Engineer: The target is a barstar (barnase inhibitor) domain-containing protein from Sphingomonadaceae: MKKDYEPLLSAGRHEMTIGDFETQFVVGLGGSSRSTIWQEFKTSVLQPLKQYQIPCELWLDGSFITKCPEPDDIDGSLMVLSEVIDNLDEDAFSYLKKFDDYNPGFDKCLDLFLCQLYPKAHPLHGGDNDPDGWAWQWSRERNSSWLKGFVVIPFR

The starting design is a 74-residue minibinder: GAEELRPANAFIMMFRREGKKEVKKVKDPKEKEKLADAFREVEALLEKELNAGNPEYWAEQAEKIANGETPDEN

Predicted starting complex, target first:
Amino acid sequence: MKKDYEPLLSAGRHEMTIGDFETQFVVGLGGSSRSTIWQEFKTSVLQPLKQYQIPCELWLDGSFITKCPEPDDIDGSLMVLSEVIDNLDEDAFSYLKKFDDYNPGFDKCLDLFLCQLYPKAHPLHGGDNDPDGWAWQWSRERNSSWLKGFVVIPFR
Amino acid sequence: GAEELRPANAFIMMFRREGKKEVKKVKDPKEKEKLADAFREVEALLEKELNAGNPEYWAEQAEKIANGETPDEN
Repeated sequence: MKKDYEPLLSAGRHEMTIGDFETQFVVGLGGSSRSTIWQEFKTSVLQPLKQYQIPCELWLDGSFITKCPEPDDIDGSLMVLSEVIDNLDEDAFSYLKKFDDYNPGFDKCLDLFLCQLYPKAHPLHGGDNDPDGWAWQWSRERNSSWLKGFVVIPFR
Repeated sequence: GAEELRPANAFIMMFRREGKKEVKKVKDPKEKEKLADAFREVEALLEKELNAGNPEYWAEQAEKIANGETPDEN
């Protein structure tokens, strides 16, 4: 039976920079799995997002941001506005499309999803396209043992 | 563009999320891609059925799922 670990963040959104996240949850918590996962995340996610200049928010949660000593993966979503996606060139779009694929080719330590966001005037706005709805979904722990926070990293 | 990435509704999104987790578990690359194809086909059928039925009703059910609520039993 998998052990539930005490959350490190109070319920809700916890905005920070990538550098603050690394200091707090990679260096500060230590362990070989976090270091390995973080290197894969930098290579497969952060570097391409910078290369393709894709503005978004990275929402991170799961055991990686708990007292778990050796997490298996990093859980997260890329929150990207529909208008940003519409302005990407082909290479940037092809990269981003991987997050929407059933078999994206990422290392299994990356548990990542794409969440497309629509402005209020857009016909598809609402429901699971509402940032507050997504925040509520990500704040919940399955089996309801804990309400917990999640990290939001604005990425330019 | 963004239309190629557009989710149909929250039910489709939940199906997609669970399918990605199942595909991730498969180690053999050929079986992994075969399972991914199966999920792509079922998702396309589900999207067609939901859009052909009562789309307003299904959009409401999908919103409930996205918010962590229990959908109606019908």

How does it sit on the target?

Analyst: All structures and binding outcomes here are computed, not measured. The binder engages through two helices. On the first, L5 rests among target residues including I85, F93 and L114, R16 forms a salt bridge with target D100, and R17 lies against target F113. Binder K20 and K24 hydrogen-bond to the target backbone. On the second helix, F39, R40 and E43 gather around target Y102, with R40 also pairing with target D101.

Engineer: What does substituting L5→K + F15→L + E69→Q in the binder do?

Analyst: Predicted affinity is about the same, so the starting design remains the running best. Lysine gives up the hydrophobic contacts of L5, the pose shifts, and binder A2 and E4 lose contacts too. Position 15 still only grazes target Y102, and loop position 69 has no steady partner. The original N-terminal packing seems dispensable.

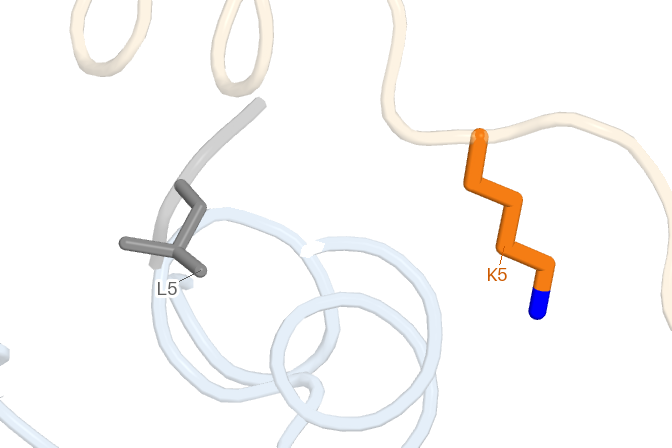
The binder's L5→K site, with the old side chain gray and the new one orange; target residues, blue in close-ups, are too distant to appear here. Dashes in these pictures mark polar contacts in a single prediction; the description keeps to bonds found in a majority of the models.

Engineer: How about N9→H + W58→F?

Analyst: The modelled interaction gets stronger, and this becomes the running best. On the first helix, N9 only brushes target D128, whereas the histidine ring settles against target L124. The pose shifts, adding packing between binder R16 and target D100 while shedding some N-terminal contacts. Position 58, on the second helix, makes no steady contact either way, but the two substitutions cannot be credited separately.

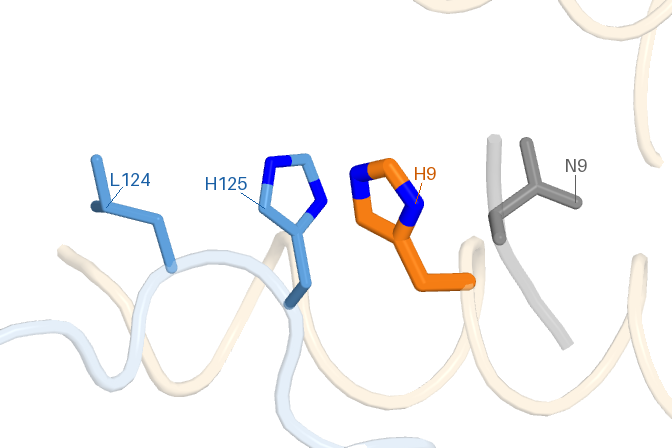
Binder N9→H beside target L124 and H125.

Engineer: What happens with H9→N + R17→E + E41→K?

Analyst: Predicted affinity is much lower. Position 9 lets go of target L124, and position 17, which reaches target F113 and W138 in the running best, keeps only F113. Position 41 stays out of contact as the pose moves. Undoing the histidine and reversing the charge at 17 could both contribute.

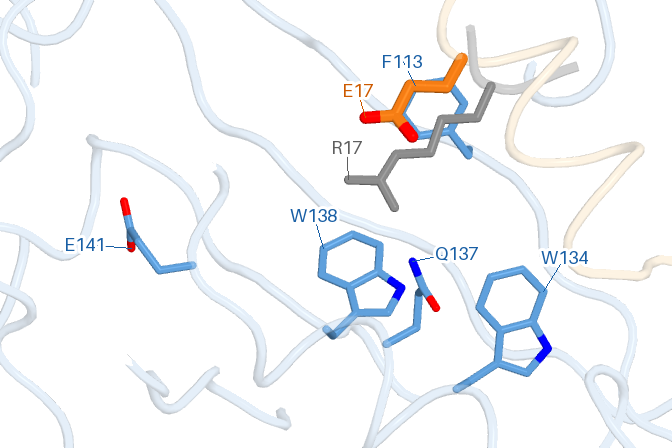
Binder R17→E with target F113, W134, W138 and E141.

Engineer: And R6→H + H9→Y + K21→R?

Analyst: This variant has a weaker modelled interaction. H6 meets target L124 in place of G126, while Y9 leaves L124 for target Y118, W134 and the Q116 backbone. R21 gains a salt bridge to target D111 but sits near the positive target R142. That repulsion, or the loss of binder K24's hydrogen bond to target K108 in the shifted pose, may outweigh the gains.

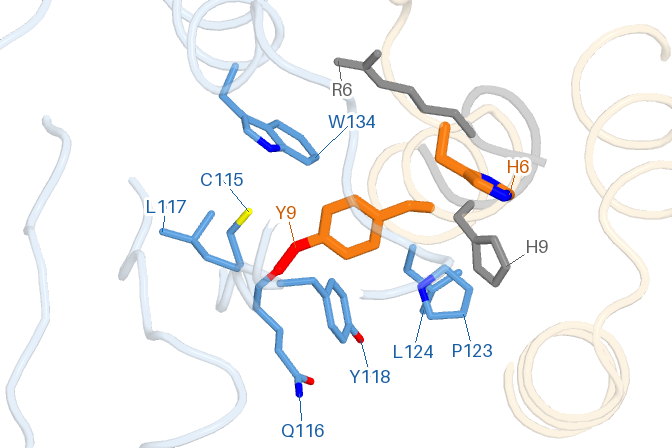
Binder R6→H + H9→Y among target residues including Q116, Y118, L124 and W134.

Engineer: What comes of R6→I + R16→E?

Analyst: The modelled interaction gets far weaker, and the binder can no longer be placed reliably. In the running best, R6 touches target G126, while R16 pairs with target D100 and leans on Y102. Glutamate would put an acid beside an acid, a plausible cause, although the substitution at 6 may share the blame.

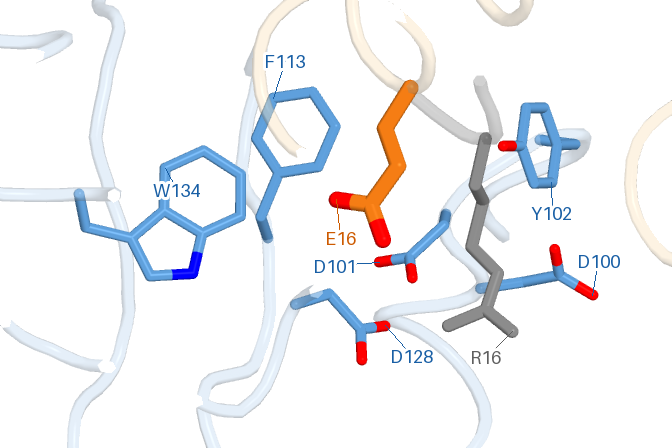
Binder R16→E near target D100, D101 and Y102.

Engineer: What about E43→D alone?

Analyst: Predicted affinity is essentially unchanged, and the running best keeps glutamate. The shorter acid on the second helix still touches target Y102 and hydrogen-bonds to it. Binder R40 loses its packing against that ring, at no evident cost here.

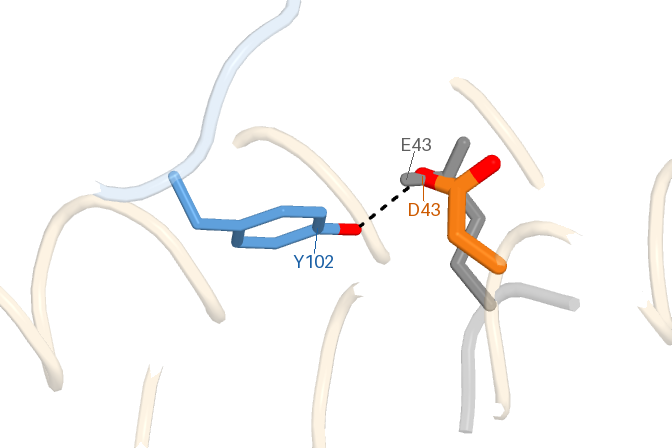
Binder E43→D next to target Y102.

Engineer: How does K21→E + R40→M fare?

Analyst: It is much lower in predicted affinity, with no dependable pose. Methionine cannot replace R40's salt bridge to target D101, and glutamate at 21 would bring negative charge near target D111, which the lysine skims. Both remove positive charge facing acidic residues, so either could be responsible.

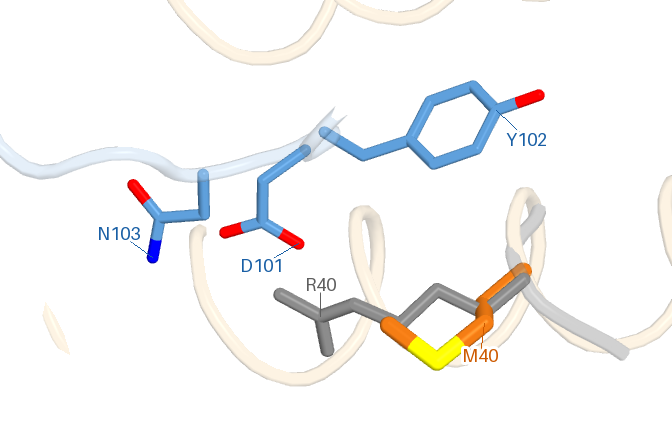
Binder R40→M overlaid on the earlier pose, with target D101, Y102 and N103.

Engineer: What does N54→L do?

Analyst: It weakens the modelled interaction. Neither side chain at this second-helix position holds a steady target contact. The pose shifts and binder A2 picks up target I85, D86 and Q116, but the contacts do not explain the decline.

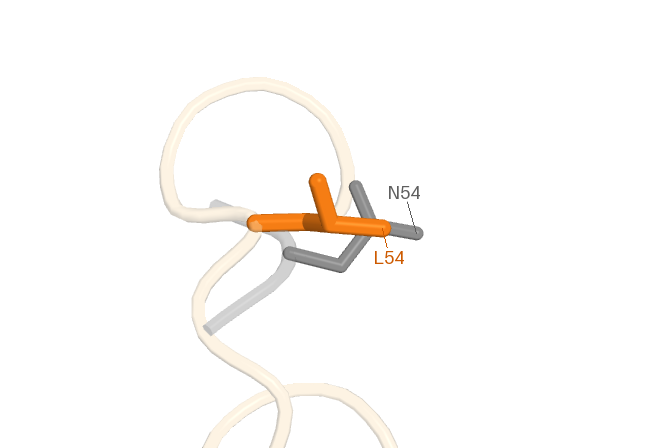
Binder N54→L, with the old binder overlaid on the new pose and no target residue near enough to draw.

Engineer: And A36→M?

Analyst: Predicted affinity falls sharply, and the binder's placement becomes uncertain. A36, on the second helix, sits directly against target Y102. Its methyl group probably leaves just enough room for that ring, which a long methionine would crowd.

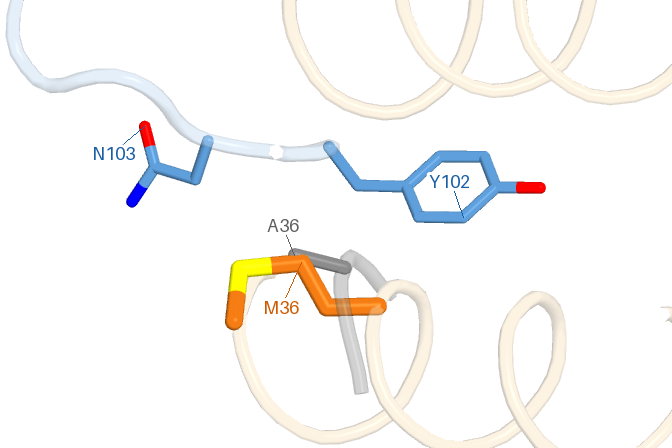
Binder A36→M beside target Y102 and N103.

Engineer: What is the effect of R17→Y?

Analyst: A far weaker modelled interaction, without a trustworthy pose. The flexible arginine lies along target F113 and W138. An aromatic residue might seem a natural partner for them, but a broad, rigid ring may not fit the space.

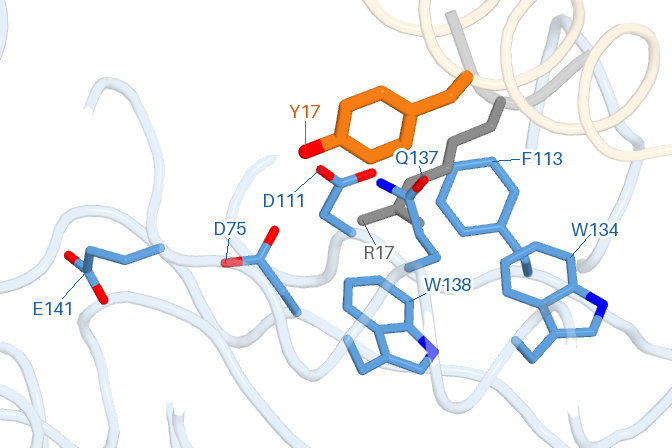
Binder R17→Y with target residues including F113, W134 and W138.

Engineer: How about K20→Y?

Analyst: Predicted affinity is much lower, and no clear binding arrangement emerges. K20 runs alongside target Y102 and F113 and hydrogen-bonds to the target backbone at F99 and D101. A slender chain with an ammonium tip suits backbone carbonyls, and tyrosine probably cannot reproduce that fit.

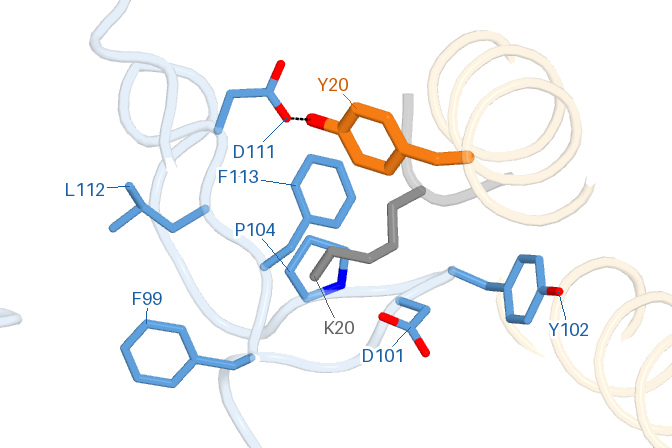
Binder K20→Y amid target F99, D101, Y102, L112 and F113.

Engineer: What follows from R17→V + K24→R + F39→L?

Analyst: The modelled interaction gets weaker. V17 keeps target F113 but trades W138 for W134. R24 pairs with target D111, giving up the lysine's salt bridge to target D73 and its backbone hydrogen bond to K108. L39 still touches target Y102, but binder R16 leaves that ring and gains target D128 as the pose shifts. No single substitution can be blamed.

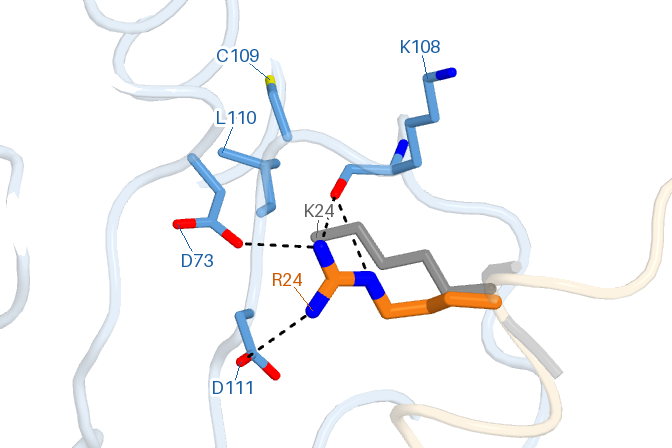
Binder K24→R near target D73, K108 and D111.

Engineer: What does P7→R do?

Analyst: Predicted affinity is higher, making this the running best. Proline has no steady target contact, whereas arginine reaches target D128 and forms a salt bridge. Binder L5 and R6 also settle against target L124, with R6 hydrogen-bonding to the backbone of target P123. The charge pair may help, as may removing a proline that constrains the first helix.

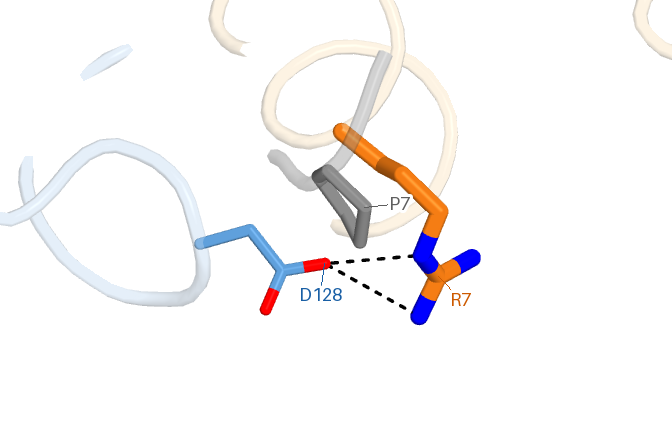
Binder P7→R beside target D128.

Engineer: And E43→D on this background?

Analyst: Here the modelled interaction is weaker, so glutamate stays. Aspartate again holds target Y102, but elsewhere binder R7 loses its salt bridge to target D128, H9 its hydrogen bond to target Y118, and M13 its contact with target C115. A substitution tolerated in one background can apparently be costly in another.

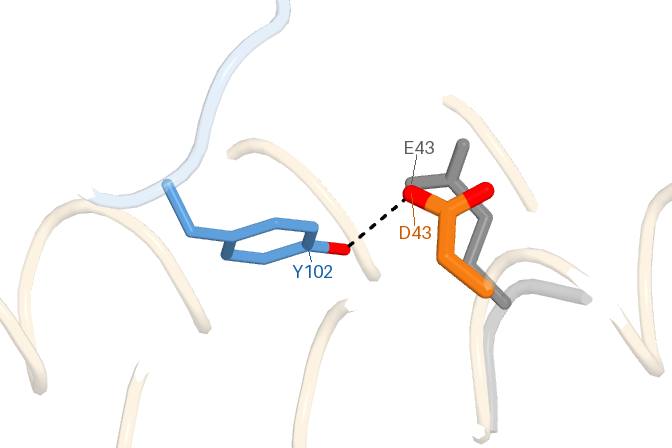
Binder E43→D with target Y102.

Engineer: How does N54→L + P55→A + E63→A fare?

Analyst: The modelled interaction gets stronger, and all three are carried into the running best. L54 now rests against target L124, a good hydrophobic match, while positions 55 and 63 remain out of contact. Binder A2 and L5 gain target P123 and K20 bonds to the target L112 backbone, though losses include R7's salt bridge. Since N54→L alone lowers predicted affinity in the earlier design, context seems decisive. Removing the adjacent proline may let leucine reach its partner, but R7 and A63 also differ.

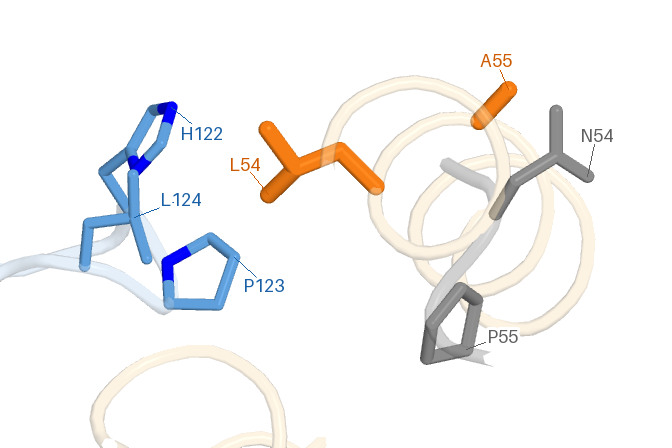
Binder N54→L + P55→A, with the old binder overlaid on the new pose, near target H122, P123 and L124.

Engineer: What about M13→R + R17→I + V42→I?

Analyst: Predicted affinity holds about level, so the running best stands. R13 lies against target W134, where methionine only grazes target L114 and C115. I17 keeps target F113 but loses W138, and position 42 has no steady partner. The gain and loss may cancel, or both may be minor.

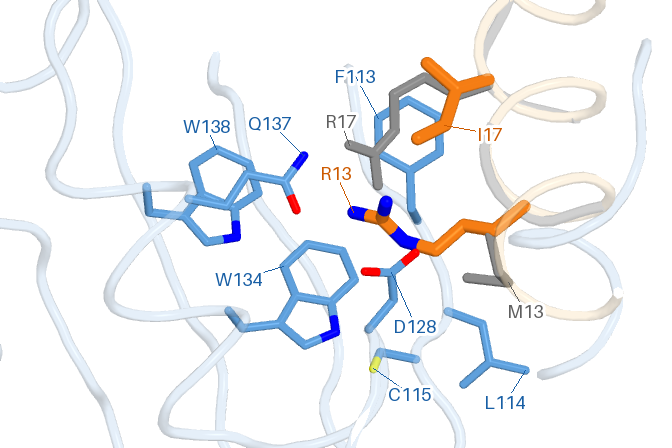
Binder M13→R + R17→I with target residues including F113, C115, W134 and W138.

Engineer: And R17→I + N67→S + P71→K?

Analyst: There is no appreciable change in the modelled interaction, and the variant is not kept. I17 again retains only target F113. Positions 67 and 71 stay off the interface, while binder N74 loses target A121 and P123. With no R13 to compensate, this suggests position 17 can do without target W138.

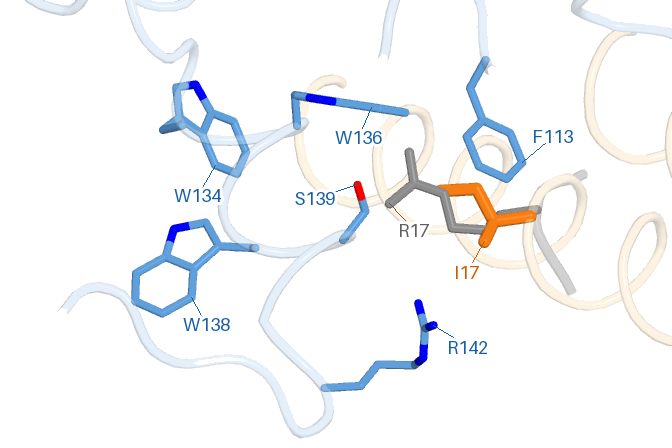
Binder R17→I near target F113, W134, W138 and R142.

Engineer: Which design is best overall?

Analyst: The one carrying P7→R + N9→H + N54→L + P55→A + W58→F + E63→A: GAEELRRAHAFIMMFRREGKKEVKKVKDPKEKEKLADAFREVEALLEKELNAGLAEYFAEQAAKIANGETPDEN

Its predicted affinity is much higher than the starting design's, and its interface is modelled with confidence.

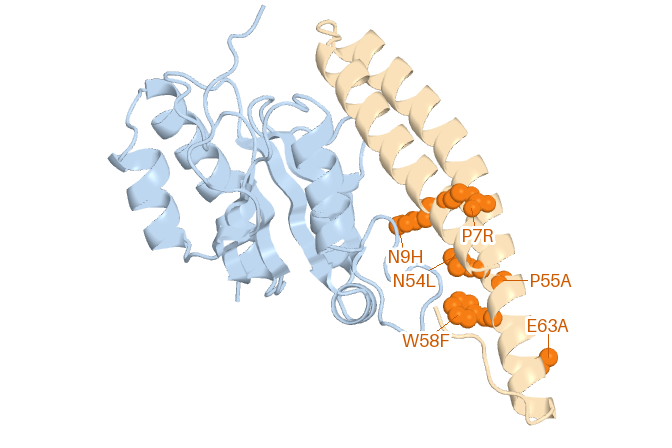
The final complex, with the target pale blue, the binder pale orange and the side chains that differ from the start as orange spheres.

Engineer: What does this target want from a binder?

Analyst: The predictions favor a close fit around target Y102, with a small residue at binder position 36 flanked by F39 and E43. They favor positive side chains at 16 and 40, facing target D100 and D101, and lysines at 20 and 24 that reach the target backbone. Single substitutions support the preferences at 20 and 36, while those at 16, 24 and 40 are inferred from combined ones. Position 17 suits arginine or isoleucine against target F113.

A second patch, the target's H122, P123 and L124 loop, favors rings and hydrophobic packing. Binder H9, L54, Y57 and F58 supply these, and R6 adds a hydrogen bond to the backbone, though the benefit of L54 appears to depend on its surroundings.

The predictions argue against tyrosine at 17 or 20, bulk at 36, shortening E43, and probably acids at 16, 17 or 21. New contacts alone do not ensure higher predicted affinity, particularly when the binder shifts and gives up established ones.